Nanobody substitutions against a DUF2218 protein

An arginine in a loop is the most distinctive residue of this site on the DUF2218 domain-containing protein from Qipengyuania citrea. Nearby lie an aspartate, an asparagine and helices bearing histidines, further arginines and a phenylalanine. The binder is a nanobody of 124 residues.

Target sequence: MTVVSQARVPTPHARKYALQLGRHWQHNLAVEESGDMRRITFPRDARGAAWSGDALVTLQPEDGILLCRIEASEPGQLEGLKGAVERHVARFAFREDGLSYDWEDVASGEPGASE

Starting nanobody: QVQLQESGGGLVQAGGSLRLSCAASGRSLSRYDIGWFRQAPGKEREFVATVFSGSGKAVYADFVKGRFTLSRDNAKNMVYLQMNSLKPEDTAVYYCGAMVRWGFGDRPEDYGYWGQGTQVTVSS

Folding the sequences together gives this model.
């Protein structure tokens, strides 16, 4: 089962942060590019882990917002990657205080309306 | 679990060179970013350099200024820190560590496995 979370991070520097993160992580990880979008694959067994599957982090800059999406195999993997995204963006955003992450956990498919 | 052991430290005159080694056992280093830190008496561990497992590229602290070169040999499960143009202020215990947390690799908190350290002493 895949667990998913998204955050819309308000910042005028969304493109800059997405590109910086992509370059940082391409040292070790597969990074896909589509325009300004970066999608990073985190292997299930990296750094001694044994998750049930790989995870994906998608960074999509939009006007005034960095859209961050994490698709993970397990809740622990998901929570670890939220921390990783925040720590890395915070390093690049050292001149901005209080970046707001509002992680919204969602189903692996399209979000359901009220049922 | 990965176990790490440093070697190659010693006494050297200023301007000299040393090569430190970080040997791993238990697990292959191919899946770990490996960093070197140093600690002088009364100070906190200070970032020296990190080599990334995928690309093999290394990043260095600013004070290195091209004097140190970090490399890895995955076939031998080893990482090497070549230290040239050594200065008395380079005197410290040098530790290698393996990253467990997704970070930039320049903070000790990113590392979950550490060696015992090897002493480097640079005389003036």
């Amino acid at each position: 089962m895949t667990v998913v979370s998204q955050a819309r991070v308000p910042t005028p520097h969304a493109r800059k942060y997405a590109l910086q993160l992509g370059r940082h992580w391409q040292h070790n990880l597969a990074v896909e590019e589509s325009g300004d979008m970066r999608r990073i694959t985190f292997p299930r067994d990296a750094r001694g882990a044994a998750w049930s599957g790989d995870a994906l982090v998608t960074l999509q800059p939009e006007d005034g917002i960095l859209l961050c999406r994490i698709e993970a195999s397990e809740p622990g993997q998901l929570e670890g990657l939220k921390g990783a995204v925040e720590r890395h963006v915070a390093r690049f955003a050292f001149r901005e205080d209080g970046l707001s992450y509002d992680w919204e956990d969602v189903a692996s498919g399209e979000p359901g309306a009220s049922e | 679990q990965v176990q790490l052991q440093e070697s190659g430290g010693g006494l050297v005159q200023a301007g000299g060179s040393l090569r430190l080694s970080c040997a791993a056992s238990g697990r292959s280093l191919s899946r770990y970013d490996i960093g070197w830190f140093r600690q002088a008496p009364g100070k906190e561990r200070e970032f020296v350099a990190t080599v990334f497992s995928g690309s093999g590229k290394a990043v260095y602290a600013d004070f290195v200024k091209g004097r140190f070169t970090l490399s890895r040999d995955n076939a031998k499960n080893m990482v090497y820190l070549q230290m040239n143009s050594l200065k008395p202020e380079d005197t410290a215990v040098y530790y290698c560590g393996a990253m467990v947390r997704w970070g930039f690799g320049d903070r000790p908190e990113d590392y979950g496995y550490w060696g015992q350290g090897t002493q480097v002493t640079v005389s003036s």

Every structure here is computed, and every verdict on binding is drawn from those models rather than measured. Residues are numbered sequentially along each chain, not by an antibody scheme. Each variant is made from the current lead, initially the starting nanobody, and compared with it.

1. Is R101V predicted to make a better, worse or equivalent binder? A far worse one. In the starting design, Arg101 of CDR3 packs against the target's Arg87, despite their like charges, and its backbone hydrogen-bonds to the target's Arg47. With valine, the model finds no reliable binding arrangement. The long side chain may be needed for packing or loop shape, and the starting design remains the lead.

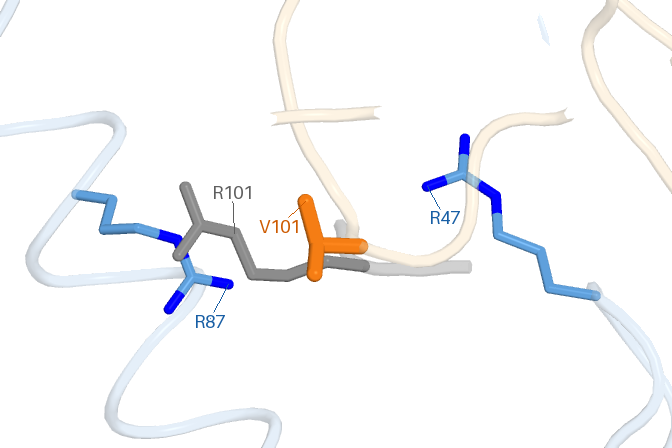
R101V beside the target's Arg47 and Arg87, with the old side chain gray, the new one orange and target residues blue. The close-ups each come from a single predicted structure, whose polar contacts are dashed; the description keeps to bonds found in a majority of the models.

2. Should S53Y be avoided? No, it boosts predicted binding. Ser53 in CDR2 hydrogen-bonds through its backbone to the target's Asn28. Tyrosine keeps that bond and also packs against Asn28, while the binder's Ser55 and Lys57 gain contacts with the target's His27. The ring probably covers surface that serine cannot reach, and Tyr53 is carried forward.

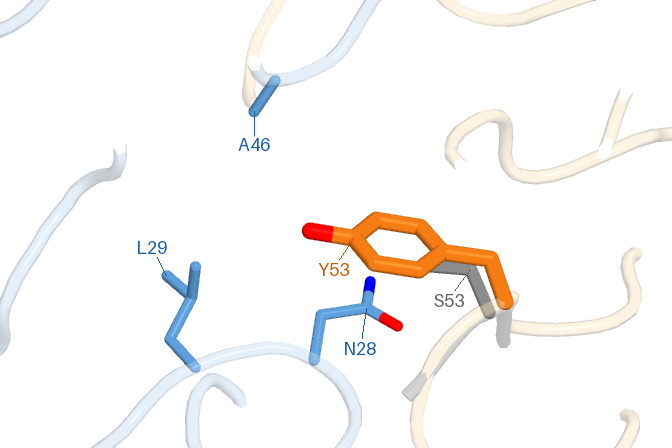
S53Y with the target's Asn28, Leu29 and Ala46.

3. Does K57Y rate as positive, negative or null for predicted affinity? Positive, most likely. Lysine and tyrosine at this CDR2 position both rest against the target's His27, but a flat ring may suit histidine better than a flexible, charged chain does. The binder's Tyr53 now reaches the target's Ala46, and CDR1 gains packing against Asp45 and Gly48. The gain comes even though the binder's Phe52 leaves His27 and its Asp33 loses a hydrogen bond to Asn28 and a salt bridge to Arg47. Tyr57 joins Tyr53 in the lead.

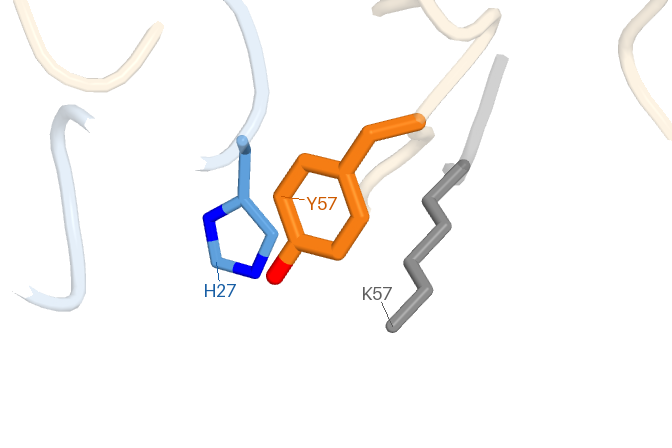
K57Y with the target's His27.

4. Is the G103N variant predicted to improve on the current lead? No, it is a step backward. Gly103 in CDR3 only grazes the target's His24 and His88, whereas asparagine packs against Arg87, and the binder's Asp33 regains its lost bonds. These added contacts do not explain the decline. Glycine may permit a backbone shape that suits its neighbours, Trp102 and Phe104, and it stays.

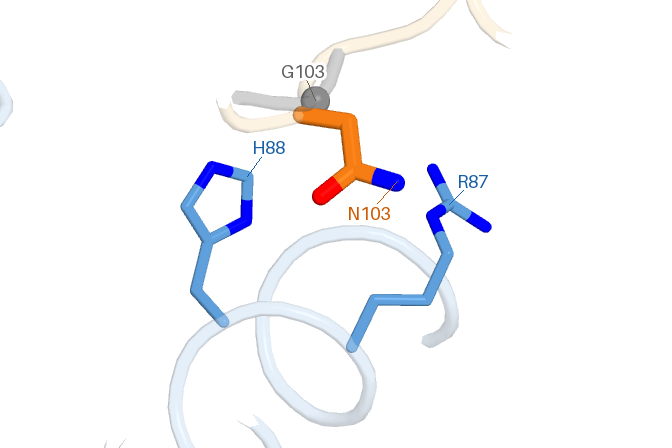
G103N with the target's Arg87 and His88.

5. Does D106E give better predicted affinity than the current lead has? No, poorer affinity. Both acids at this CDR3 position form a salt bridge with the target's Arg91, so the contacts show no cause. Glutamate's extra methylene may add flexibility that must be given up on binding. Asp106 is retained.

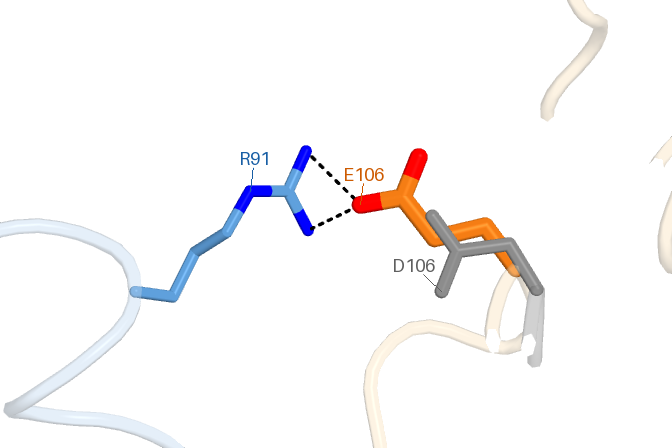
D106E with the target's Arg91.

6. In the models, is the M99D variant a better, worse or equivalent binder? Much worse. Met99 in CDR3 only brushes the target's Arg47, and aspartate does the same, forming no salt bridge. Meanwhile, the binder's Trp102 loses its backbone hydrogen bond to the target's Arg87. This suggests that methionine supports the loop in a way a short, charged side chain cannot, and the lead keeps it.

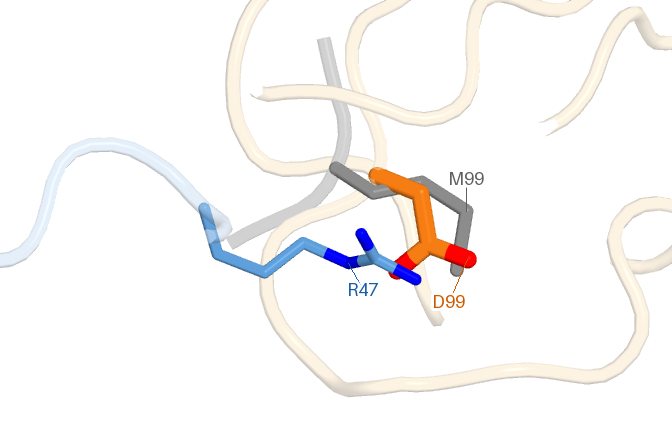
M99D with the target's Arg47.

7. Should R101G be avoided? Yes, predicted binding drops sharply. Glycine removes the side chain that lies against the target's Arg87 and, as with valine, no dependable docked structure emerges. Both substitutions relieve the meeting of like charges, so Arg101 apparently contributes more than any repulsion costs. It remains in place.

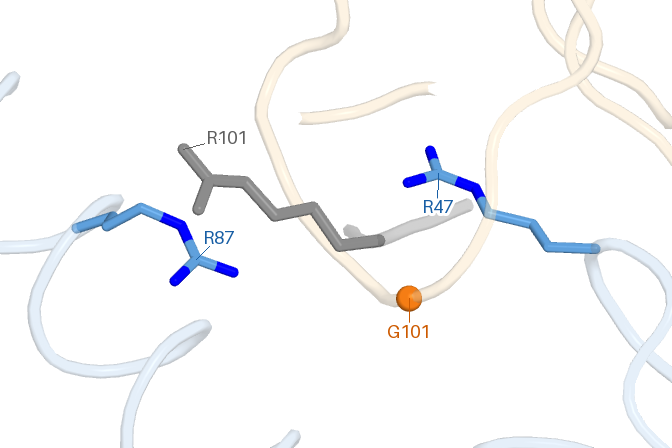
R101G with the target's Arg47 and Arg87.

8. How does R31Y rate for predicted affinity: positive, negative or null? Strongly negative, most likely. Arg31 in CDR1 packs against the target's Asp45, forms a salt bridge with it, and shares a backbone-to-backbone hydrogen bond with Arg47. Tyrosine keeps the packing and backbone bond but loses the salt bridge, and the binder's Tyr53 parts from the target's Ala46. The bulky ring may unsettle the fit along this target loop, so it is not adopted.

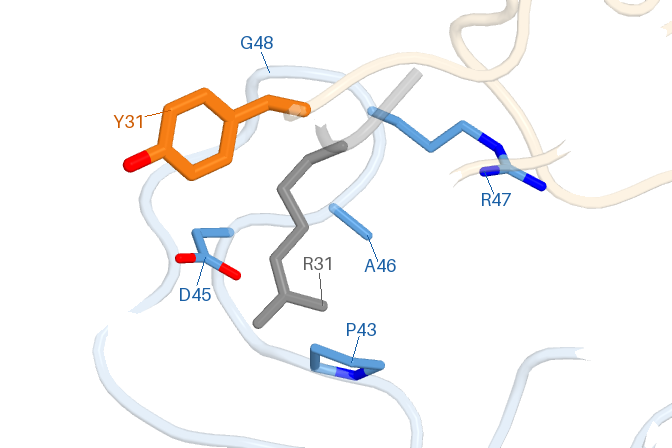
R31Y with the target's Pro43, Asp45, Ala46, Arg47 and Gly48.

9. Against this target, is the Y53R variant expected to be an improvement on the current lead? No, it falls behind. Arginine preserves tyrosine's packing against the target's Ala46 and adds a salt bridge to Asp45, but the binder's Arg31 loses its own bridge to that residue. The two arginines may compete for one partner, leaving little to make up for the missing ring. Tyr53 stays.

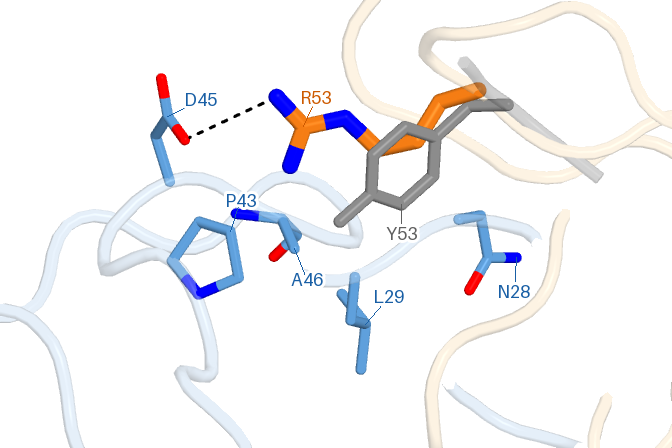
Y53R with the target's Asn28, Leu29, Pro43, Asp45 and Ala46.

10. Does R31V give the binder better predicted affinity than the current lead has? No, about equal affinity. Valine gives up the salt bridge but still packs against the target's Asp45, and its backbone bonds to Gly48 as well as Arg47. The extra bond may compensate, and the lost charge alone seems unlikely to explain the R31Y result. The lead is unchanged.

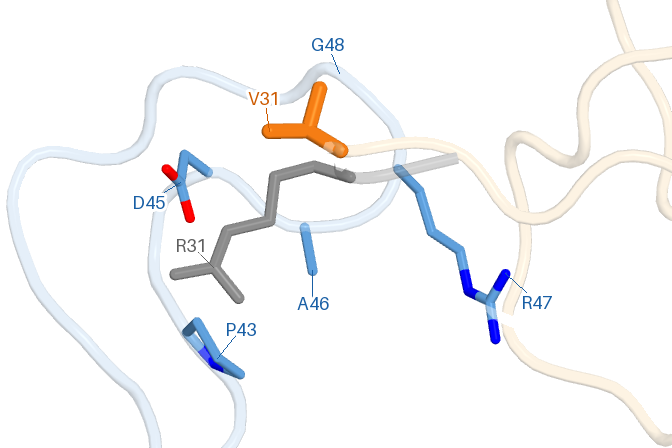
R31V with the target's Pro43, Asp45, Ala46, Arg47 and Gly48.

11. Is Y53N expected to yield a better, worse or equivalent binder? A markedly worse one. Asparagine loses tyrosine's contact with the target's Ala46 and makes only glancing contact with His27 and Asn28. It is probably too short to span the gap, and renewed bonds from the binder's Asp33 do not rescue it. The lead keeps tyrosine.

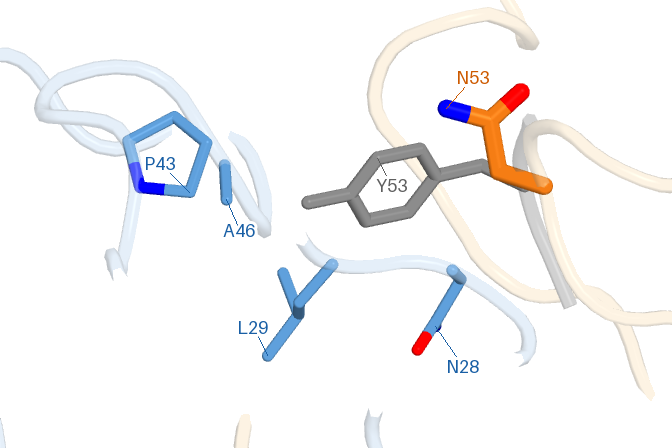
Y53N with the target's Asn28, Leu29, Pro43 and Ala46.

12. Should Y32W be avoided? Not necessarily, as its predicted effect is neutral. Either ring at this CDR1 position lies against the target's Arg47 and Gly48. Tyrosine seems to cover the available surface already, and the larger tryptophan is not carried forward.

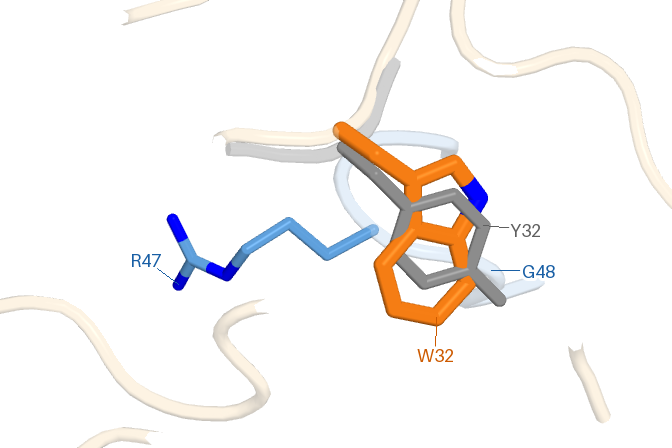
Y32W with the target's Arg47 and Gly48.

13. Is Y53L positive, negative or null for computed affinity? Very negative, most likely. Leucine hardly meets the target's Asn28 and, unlike tyrosine, does not pack against Ala46. Hydrophobicity alone thus seems insufficient. Reach probably matters, since arginine keeps the Ala46 contact and fares less badly than leucine or asparagine. Tyr53 is kept.

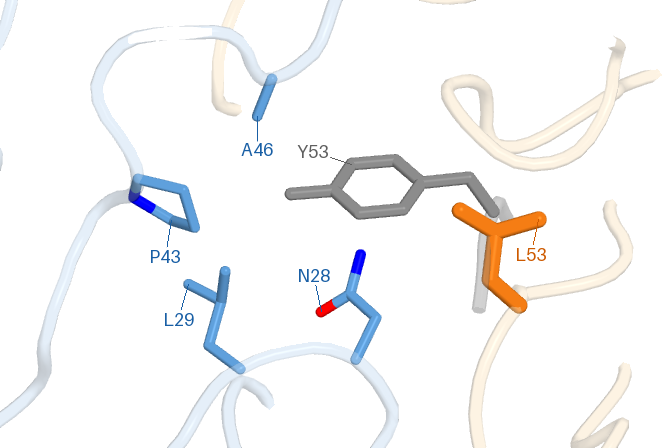
Y53L with the target's Asn28, Leu29, Pro43 and Ala46.

14. Do the models make the V100E variant an improvement on the current lead? No, it is a step down. Val100 in CDR3 hydrogen-bonds through its backbone to the target's Arg47. Glutamate loses that bond and scarcely contacts the arginine, despite its opposite charge. The binder's Asp33 and Met99 engage Arg47 instead, hinting at a less favorable local arrangement. Valine stays.

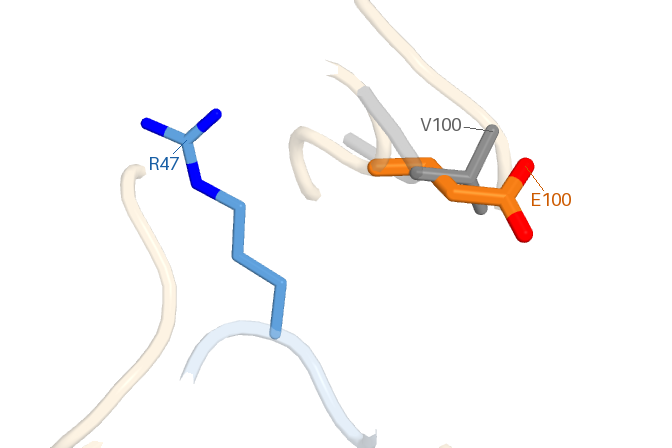
V100E with the target's Arg47.

15. Does R31K offer better modelled affinity than the current lead? Yes, better affinity. Lysine keeps arginine's packing and salt bridge with the target's Asp45, along with the backbone bond to Arg47, so the contacts do not account for the gain. A slimmer charged tip may fit more easily here, consistent with valine being tolerated and tyrosine faring poorly. Lys31 enters the lead.

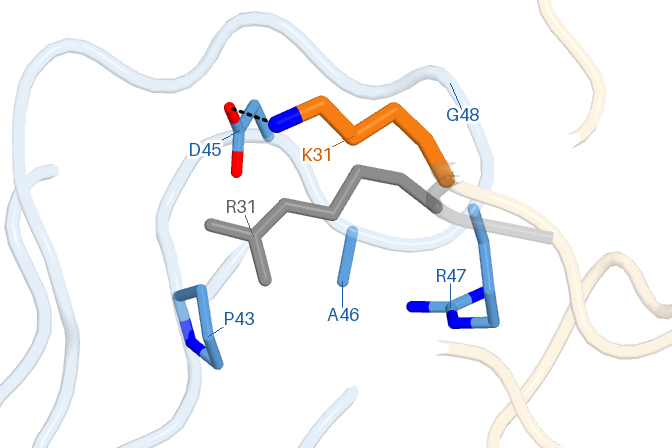
R31K with the target's Pro43, Asp45, Ala46, Arg47 and Gly48.

16. Is V100D predicted to give a better, worse or equivalent binder? An equivalent one. Unlike glutamate, aspartate preserves valine's backbone hydrogen bond to the target's Arg47, and the binder's Ser55 gains packing against Asn28. Neither acid forms a salt bridge, so the backbone bond appears to matter more than charge at this position. The lead retains Val100.

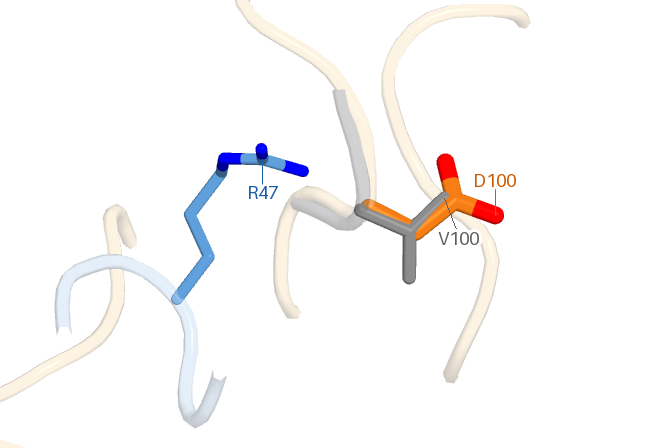
V100D with the target's Arg47.

The best design overall combines R31K+S53Y+K57Y. It is predicted to bind far better than the starting nanobody, although its modelled interface carries only moderate confidence.

Final nanobody: QVQLQESGGGLVQAGGSLRLSCAASGRSLSKYDIGWFRQAPGKEREFVATVFYGSGYAVYADFVKGRFTLSRDNAKNMVYLQMNSLKPEDTAVYYCGAMVRWGFGDRPEDYGYWGQGTQVTVSS

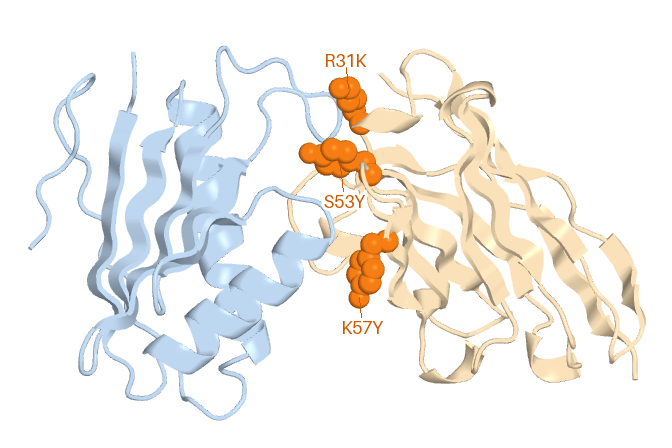
The whole final complex, with the target pale blue, the binder pale orange and side chains that differ from the start as orange spheres.

For this target, the predictions favor a CDR3 left as it began. The binder's Trp102 packs among the target's Leu29, Phe42, Ala46, Arg47 and Ala84, and its Phe104 among His24, His88, Arg91 and Phe92. These large aromatics appear to anchor the interface, though neither is substituted here. Around them, the models prefer methionine at 99, an intact backbone bond from position 100, arginine at 101, glycine at 103 and the shorter acid, aspartate, at 106.

In CDR2, the predictions favor tyrosine at 53 to reach the target's Ala46 and tyrosine at 57 against His27. In CDR1, they favor lysine at 31 beside the target's Asp45, and accept either tyrosine or tryptophan at 32 over Arg47 and Gly48.

They argue against shortening the binder's Arg101, placing tyrosine at 31, or trading Tyr53 for arginine, asparagine or leucine. They also give no support to adding acids at 99 or 100 simply because the target's Arg47 is close. On this surface, fit and backbone hydrogen bonds look like better guides to predicted affinity than charge matching alone.